Mutating a nanobody against a bacterial peroxiredoxin

The target was a bacterial peroxiredoxin: MKLLILVNSDQHLEHVLGIARAAANKKHEVMIFTMDEGVRLLASASFIELAGLANLSMSICKHSAERLEIGLEDLPEEITVGSQLQNALMAHEADRMVVF

The starting nanobody, numbered sequentially along its chain, was: QVQLVESGGGLVQAGGSLRLSCAASGFIISLYTVGWYRQAPGKQRELVAAITSDGVPMYADFVEGRFTISRGNAKNTVYLQMNSLSVEDTAVYYCATINPFRRPPRNDYWGQGTQVTVSS

A model of the two together, with the target as the first chain:
């Protein structure tokens, strides 16, 4: 199964962690797209560590990071800087989408 | 063995058109989502257009209806028709396969790029 987790708030970290780990443990393909206030979760080590899980990819909306003045220069190389077109491709390919 | 080769770039006057080609060898390109990226001097590479493996074209907002991505599956090729070109479209254009769910994305196949230069 291809699961898209769209994170647009920084208020639901524990739910994001739980769903992402459970889905990755079940060998689903997981993509996290982080935008709006959700970009603030880059300060969380536990959120960043999700990008190290097998079958999980993480991308960050460049526009949202710029608007919040959050620097992306120290991101692990596993984390991709993306665009709305990239998000549309992910949404087209996903079997399920959840929003936090 | 596996290659993507871009062609069709060149110098064109503003308002003109170019058709870029992305020819694949060593694999079947129609099994992949394929995108066209561009990179202008001093700027980051940006996704311009993509076509999914099931044939759905998608475009960045700045394209504003001027470009069309398509497949020529009999020729194992993806095209980008670019119309109404302006100086802001000047860049090296690259094609690449895209797998948004595969980690890391850098394992996708990339071409060498073709220069597009739009003069005023």
């Amino acid at each position: 199964m291809k699961l898209l987790i769209l994170v647009n708030s920084d208020q639901h970290l524990e739910h994001v962690l739980g769903i992402a780990r459970a889905a990755a443990n079940k060998k689903h393909e997981v993509m996290i797209f982080t935008m709006d206030e959700g970009v603030r979760l880059l300060a969380s080590a536990s959120f960043i560590e999700l990008a190290g899980l097998a079958n999980l990819s993480m991308s960050i909306c460049k526009h949202s990071a710029e608007r919040l003045e959050i620097g992306l220069e120290d991101l692990p190389e596993e984390i991709t800087v993306g665009s709305q077109l990239q998000n549309a491709l992910m949404a087209h390919e996903a079997d399920r989408m959840v929003v936090f | 063995q596996v290659q993507l080769v871009e062609s069709g770039g060149g110098l064109v006057q503003a308002g003109g058109s170019l058709r870029l080609s992305c020819a694949a060898s060593g694999f079947i390109i129609s099994l992949y989502t394929v995108g066209w990226y561009r990179q202008a001097p001093g700027k980051q590479r940006e996704l311009v257009a993509a076509i999914t493996s099931d044939g759905v074209p998608m475009y960045a907002d700045f394209v504003e209806g001027r470009f069309t991505i398509s497949r020529g599956n009999a020729k194992n090729t993806v095209y980008l028709q670019m119309n109404s070109l302006s100086v802001e479209d000047t860049a090296v254009y690259y094609c690449a396969t895209i797998n948004p769910f595969r980690r890391p994305p850098r394992n996708d196949y990339w071409g060498q790029g073709t220069q597009v230069t739009v003069s005023s």

All structures and binding outcomes here were computed rather than measured.

The first variant changed binder Asp54 to Ile and Arg103 to Ser. Asp54 had hydrogen-bonded to target His92, while Arg103 had bonded to the target's Ala51 backbone and rested against Ser57 and Glu78. Carrying both mutations, the binder was predicted to bind far worse than the starting design, which remained the current lead. No reliable pose emerged, so lost polar anchoring was only a possible explanation.

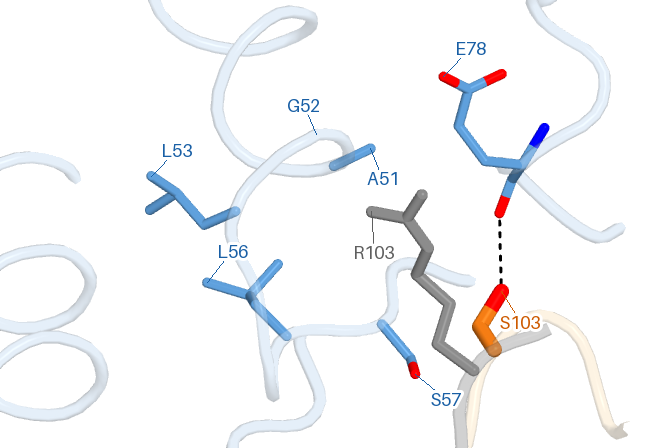
Arg103 to Ser, with the old side chain gray, the new one orange, and target residues including Ala51, Ser57 and Glu78 blue. Dashes in these pictures mark polar contacts in a single prediction; only those that persist from model to model count as bonds in the text.

Next came Val56 to Ile, Tyr59 to Phe and Phe101 to Tyr. Val56 had touched target His92, Tyr59 had grazed target Leu85, and Phe101 had covered a target patch including Lys2, Glu29, Met31, Met90 and Glu93. Taken together, the mutations appeared to disfavor predicted binding. The first two positions kept their contacts, and Tyr101 hydrogen-bonded to the target's Met90 backbone. However, binder Ile98 left target Leu89, perhaps outweighing that bond.

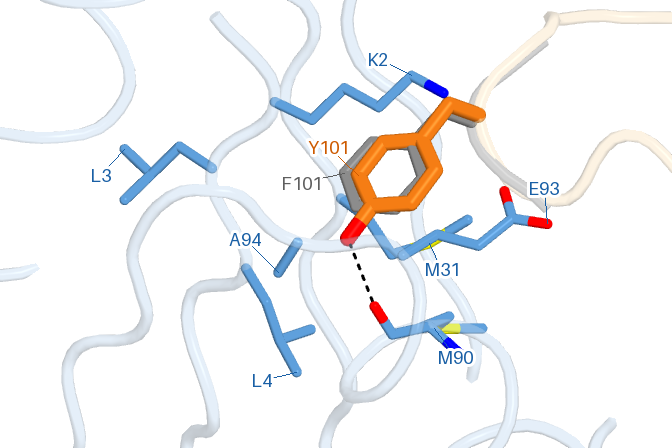
Phe101 to Tyr beside target Lys2, Met31, Met90 and Glu93.

Thr52 to Ser and Phe101 to Leu shortened the side chains against target His92 and the Met31 patch, respectively. Predicted binding afterward was worse than that of the current lead. Ser52 hydrogen-bonded to His92, but Leu101 reached only target Lys2 and Met31, and binder Pro100 lost target Met90. Reduced nonpolar contact may have been the cost.

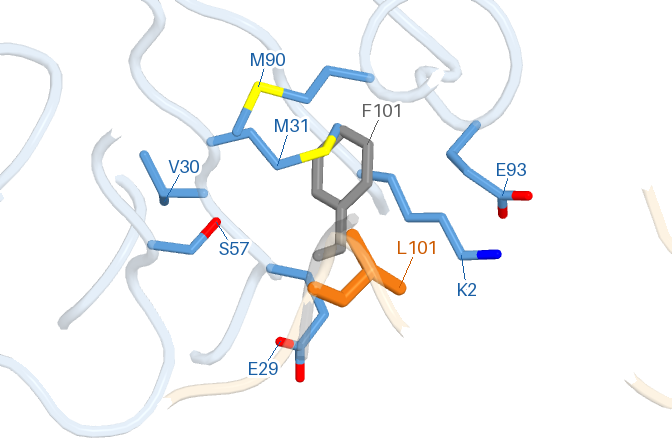
Phe101 to Leu beside target Lys2, Met31 and Met90.

Phe101 to Pro removed the same ring, while Pro105 to Gly altered a residue without lasting target contact. With these mutations, predicted affinity fell. Pro101 touched only target Glu29, Gly105 stayed free, and binder Gln44, Ile98 and Pro100 lost target Lys62, Leu89 and Met90, respectively. Proline restricts a backbone and glycine loosens it, so the CDR3 loop may have changed shape.

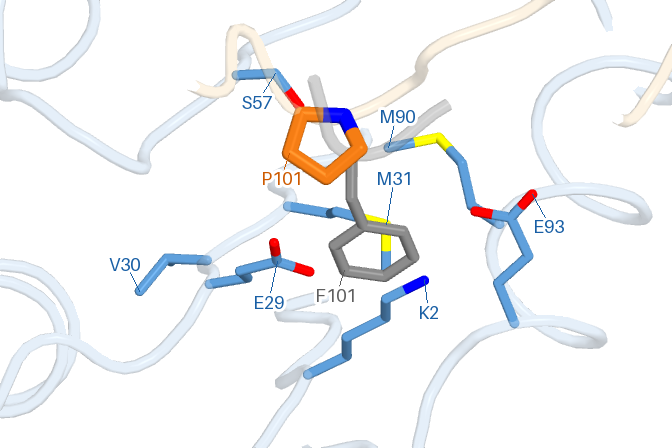
Phe101 to Pro beside target Glu29, Met31 and Met90.

Another variant combined Thr33 to Lys, Ile98 to Lys and Arg102 to Gln. On the target, Thr33 had brushed Leu89 and Glu93, Ile98 had leaned on Leu89, and Arg102 had grazed Ser57. These binding-region mutations strongly disfavored predicted binding. The complex could not be modelled confidently, though placing charges beside hydrophobic Leu89 was a plausible penalty.

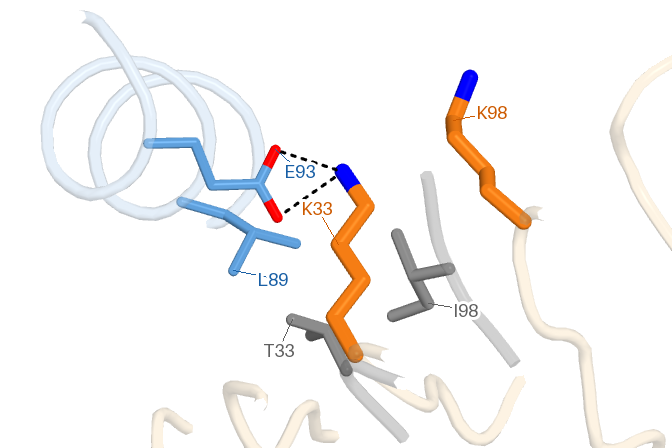
Thr33 to Lys and Ile98 to Lys beside target Leu89 and Glu93.

Phe101 to Tyr returned with Arg102 to His, altering the residues at the target's Met31 patch and Ser57. Carrying this pair, the binder was impaired in predicted binding. Tyr101 again bonded to the target's Met90 backbone, and the His102 backbone bonded to Ser57, but binder Gln44 lost target Lys62. The contacts did not clearly explain the decline.

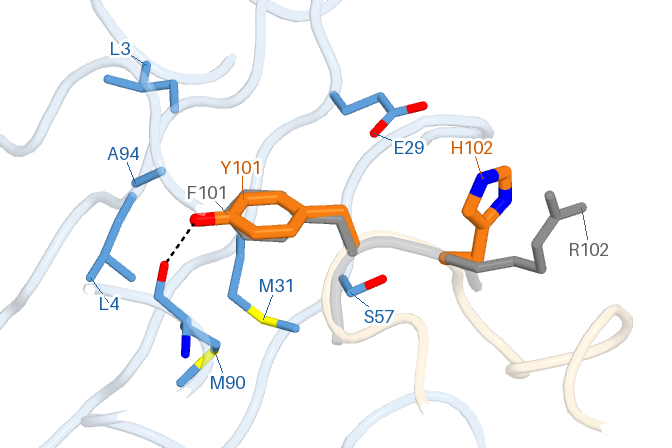
Phe101 to Tyr and Arg102 to His beside target Met31, Ser57 and Met90.

Ser53 to Arg, at a position lacking stable contact, was paired with Phe101 to Leu at the Met31 patch. Together they appeared to favor predicted binding, and this variant became the current lead. Arg53 formed a salt bridge with target Glu93, despite the like charge of target Lys2 nearby. Leu101 touched target Lys2, Glu29, Met31 and Glu93. Binder Pro100 gained a backbone hydrogen bond to target Ser57, which Arg103 released, and Pro104 reached target Thr80. Since Leu101 had also appeared in a losing variant, the salt bridge was a likely contributor, though it was not tested alone.

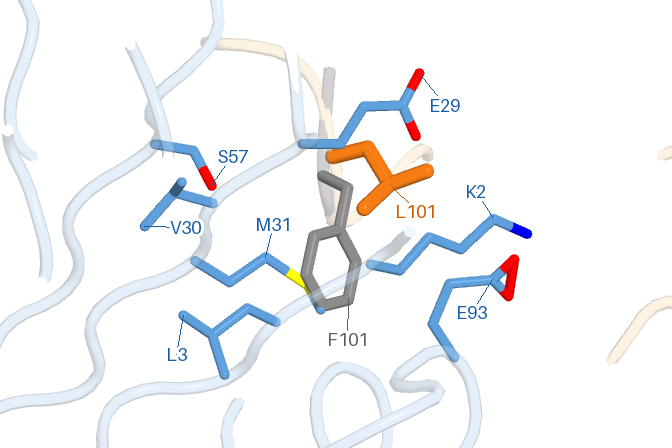
Phe101 to Leu beside target Lys2, Glu29, Met31 and Glu93.

Gly55 to Asp, Pro100 to Val and Asp108 to Asn followed. Only Pro100 had steadily engaged the target, at Ser57, Leu89 and Met90. Predicted binding was better than that of the current lead, and all three mutations were carried forward. Val100 kept those contacts and added target Met31 and Glu93, while Asp55 and Asn108 stayed unengaged. Valine's compact branch may have fitted this methionine-rich surface, although indirect effects of the other mutations remained possible.

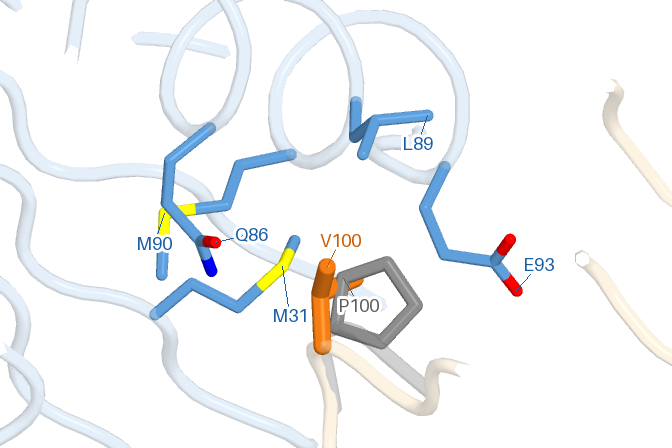
Pro100 to Val beside target Met31, Leu89, Met90 and Glu93.

Arg53 to Gln and Ile98 to Asn replaced the partners of target Glu93 and Leu89. With both, predicted affinity fell sharply. Neither new residue held a contact, and binder Val100 lost target Met31, Ser57 and Met90. Binder Arg102 took over the Glu93 salt bridge, which apparently could not offset the lost hydrophobic packing.

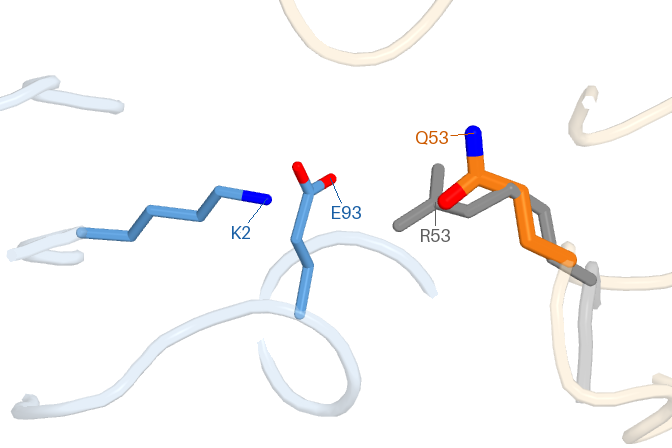
Arg53 to Gln beside target Lys2 and Glu93.

The next variant carried Asp54 to Gly and Arg103 to Tyr. Asp54 had bonded to target His92, whereas Arg103 by now only skimmed target Ala51, Gly52, Leu56 and Glu78. These loop mutations disfavored predicted binding. Gly54 lost contact, while Tyr103 lay against target Ser57, Thr80 and Met90 and hydrogen-bonded to Gln86. The lost His92 bond or glycine's flexibility might have mattered, but the contacts left the cause unclear.

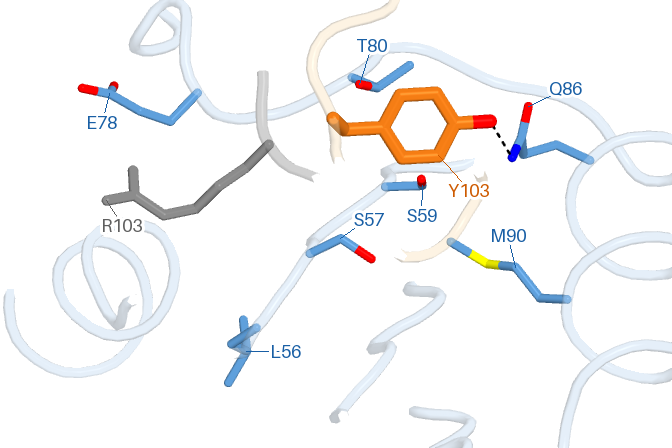
Arg103 to Tyr beside target Ser57, Thr80, Gln86 and Met90.

Met58 to Tyr and Leu101 to Trp enlarged two binder residues. The first had touched target Ala88, Leu89 and His92, and the second Lys2, Met31 and Glu93. Carrying these rings, the binder was severely impaired in predicted binding. Both spread over more surface, with Tyr58 bonding to target His92 and Trp101 to the target's Met90 backbone. Yet binder Val100 lost target Met31, Ser57 and Glu93, suggesting that the bulk displaced a well-seated residue.

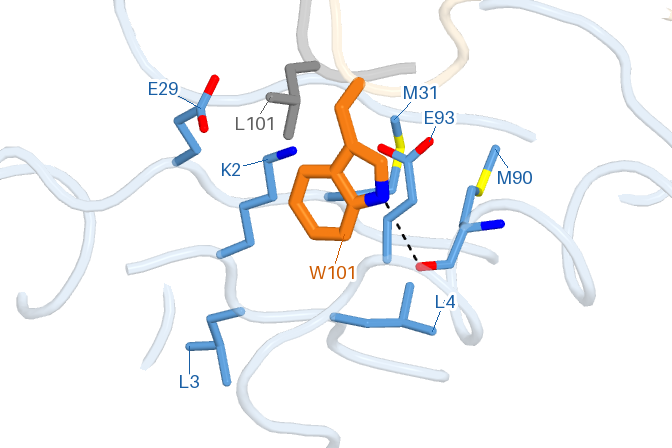
Leu101 to Trp beside target Lys2, Met31, Met90 and Glu93.

Binder Met58 to Phe came with Val100 to His. Met58 had rested on the target's His92 helix, and Val100 had engaged target Met31, Ser57, Leu89, Met90 and Glu93. Taken together, they appeared to disfavor predicted binding strongly. Phe58 added target Leu85, but His100 lost Met31 and Glu93. Binder Arg53 and Leu101 also lost Glu93, so the larger residues may have disturbed the fit around the salt bridge.

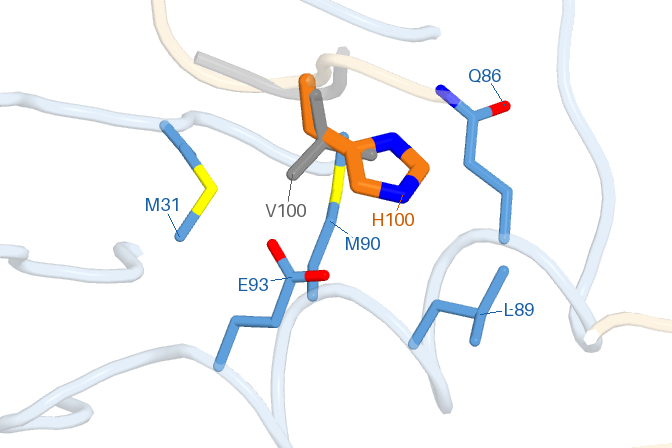
Val100 to His beside target Met31, Leu89, Met90 and Glu93.

Val100 to Ile, Leu101 to Thr and Arg103 to Tyr changed two residues sharing target Met31 and Glu93, and one loosely touching target Ala51. Predicted binding was worse than that of the current lead. On the target, Ile100 lost Met31, Thr101 kept only Met31, and Tyr103 moved to Glu29. New bonds from binder Arg102 to the target's Ala51 and Leu56 backbone seemingly did not repay the thinner packing.

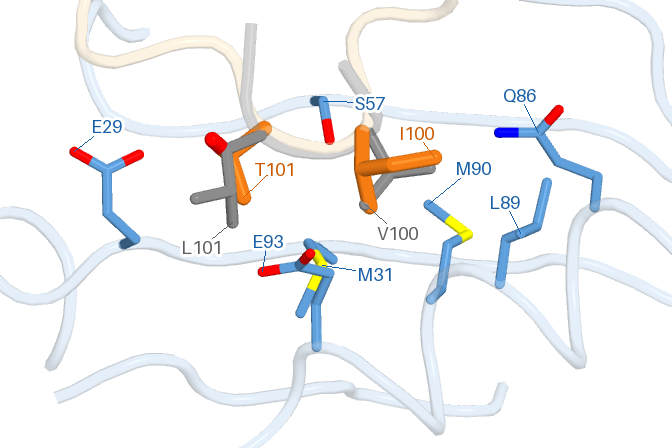
Val100 to Ile and Leu101 to Thr beside target Met31, Met90 and Glu93.

Thr33 to Val, Thr52 to Gln and Val100 to Trp altered residues that had, respectively, grazed target Leu89, touched His92 and nestled between Met31 and Met90. With these, predicted affinity dropped steeply. Val33 brushed target Glu93, Gln52 bonded to the target's Leu89 backbone, and Trp100 made broad contact and bonded to Glu93. Binder Leu101, however, lost its packing, possibly crowded out by the neighboring tryptophan.

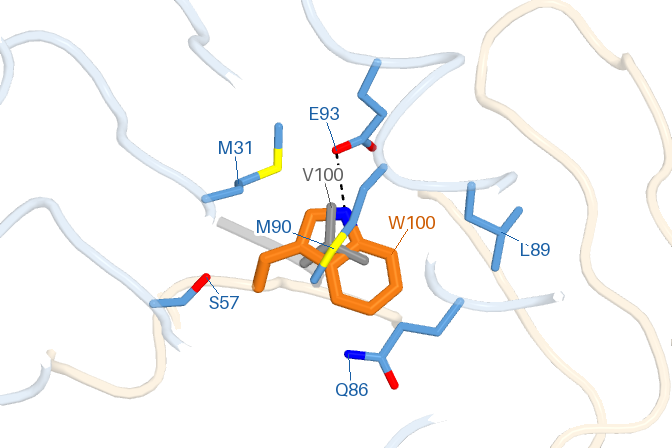
Val100 to Trp beside target Met31, Gln86, Met90 and Glu93.

Val100 to Pro, Arg103 to Asn and Arg106 to Glu changed that same valine, the arginine skimming target Ala51, and an arginine without stable contact. These CDR3 mutations strongly disfavored predicted binding. Pro100 retained only target Leu89 and Glu93, Asn103 grazed target Ser57, and Glu106 stayed free. Binder Leu101 also lost Glu93. The loop had probably shifted off the target's methionines, although no single mutation could be blamed.

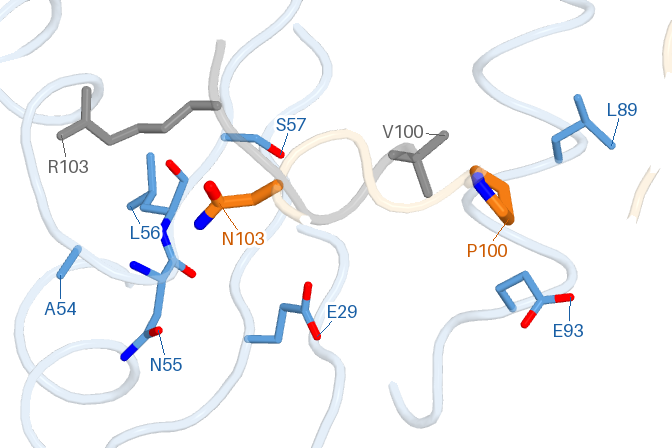
Val100 to Pro and Arg103 to Asn beside target Ser57, Leu89 and Glu93.

Asp54 to Arg and Arg103 to Asn replaced a hydrogen-bond partner of target His92 and the arginine near target Ala51. Carrying both, the binder was greatly improved in predicted binding and became the current lead. Arg54 only brushed His92, but Asn103 hydrogen-bonded to the target backbone at Ala51, Leu56 and Met58 and lay against Ser57 and Glu78. The binder's own Met58 gained target Leu85. A short amide that both donates and accepts hydrogen bonds plausibly suited this exposed backbone. Asn103 had not made these bonds alongside Pro100 and Glu106, so its value probably depended on loop position, and Arg54 may also have contributed.

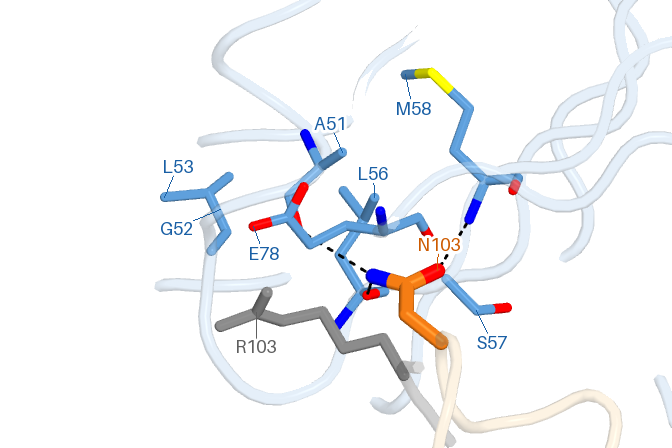
Arg103 to Asn beside target Ala51, Leu56, Ser57, Met58 and Glu78.

That variant was the best overall, with a confidently modelled interface and far better predicted binding than the start. It carried Ser53 to Arg, Asp54 to Arg, Gly55 to Asp, Pro100 to Val, Phe101 to Leu, Arg103 to Asn and Asp108 to Asn.

Its sequence was: QVQLVESGGGLVQAGGSLRLSCAASGFIISLYTVGWYRQAPGKQRELVAAITRRDVPMYADFVEGRFTISRGNAKNTVYLQMNSLSVEDTAVYYCATINVLRNPPRNNYWGQGTQVTVSS

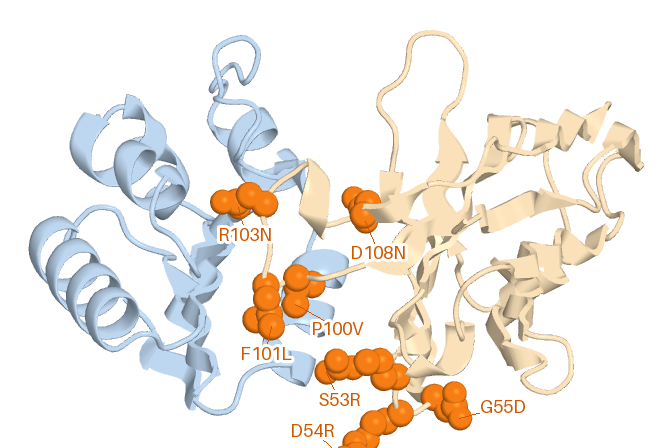
The final complex, with the target pale blue, the binder pale orange, and side chains differing from the start as orange spheres.

The predictions favored a binder that covered the target helix from Leu85 to His92 with mostly nonpolar residues: Leu47, Ala50, Thr52, Val56, Met58 and Ile98. They favored modest aliphatic side chains, Val100 and Leu101, around target Met31. Polar anchors surrounded this core, with binder Arg53 paired with target Glu93, Arg102 with Glu29, Gln44 with Lys62, and Asn103 with the backbone near Leu56.

They disfavored variants with polar or charged residues at binder position 98, aromatic rings at 58 or 100, tyrosine at 103, or tyrosine, tryptophan, proline or threonine at 101. Because mutations always came in groups, these preferences remained inferences. Added contacts repeatedly failed to improve predicted binding when neighboring residues lost theirs.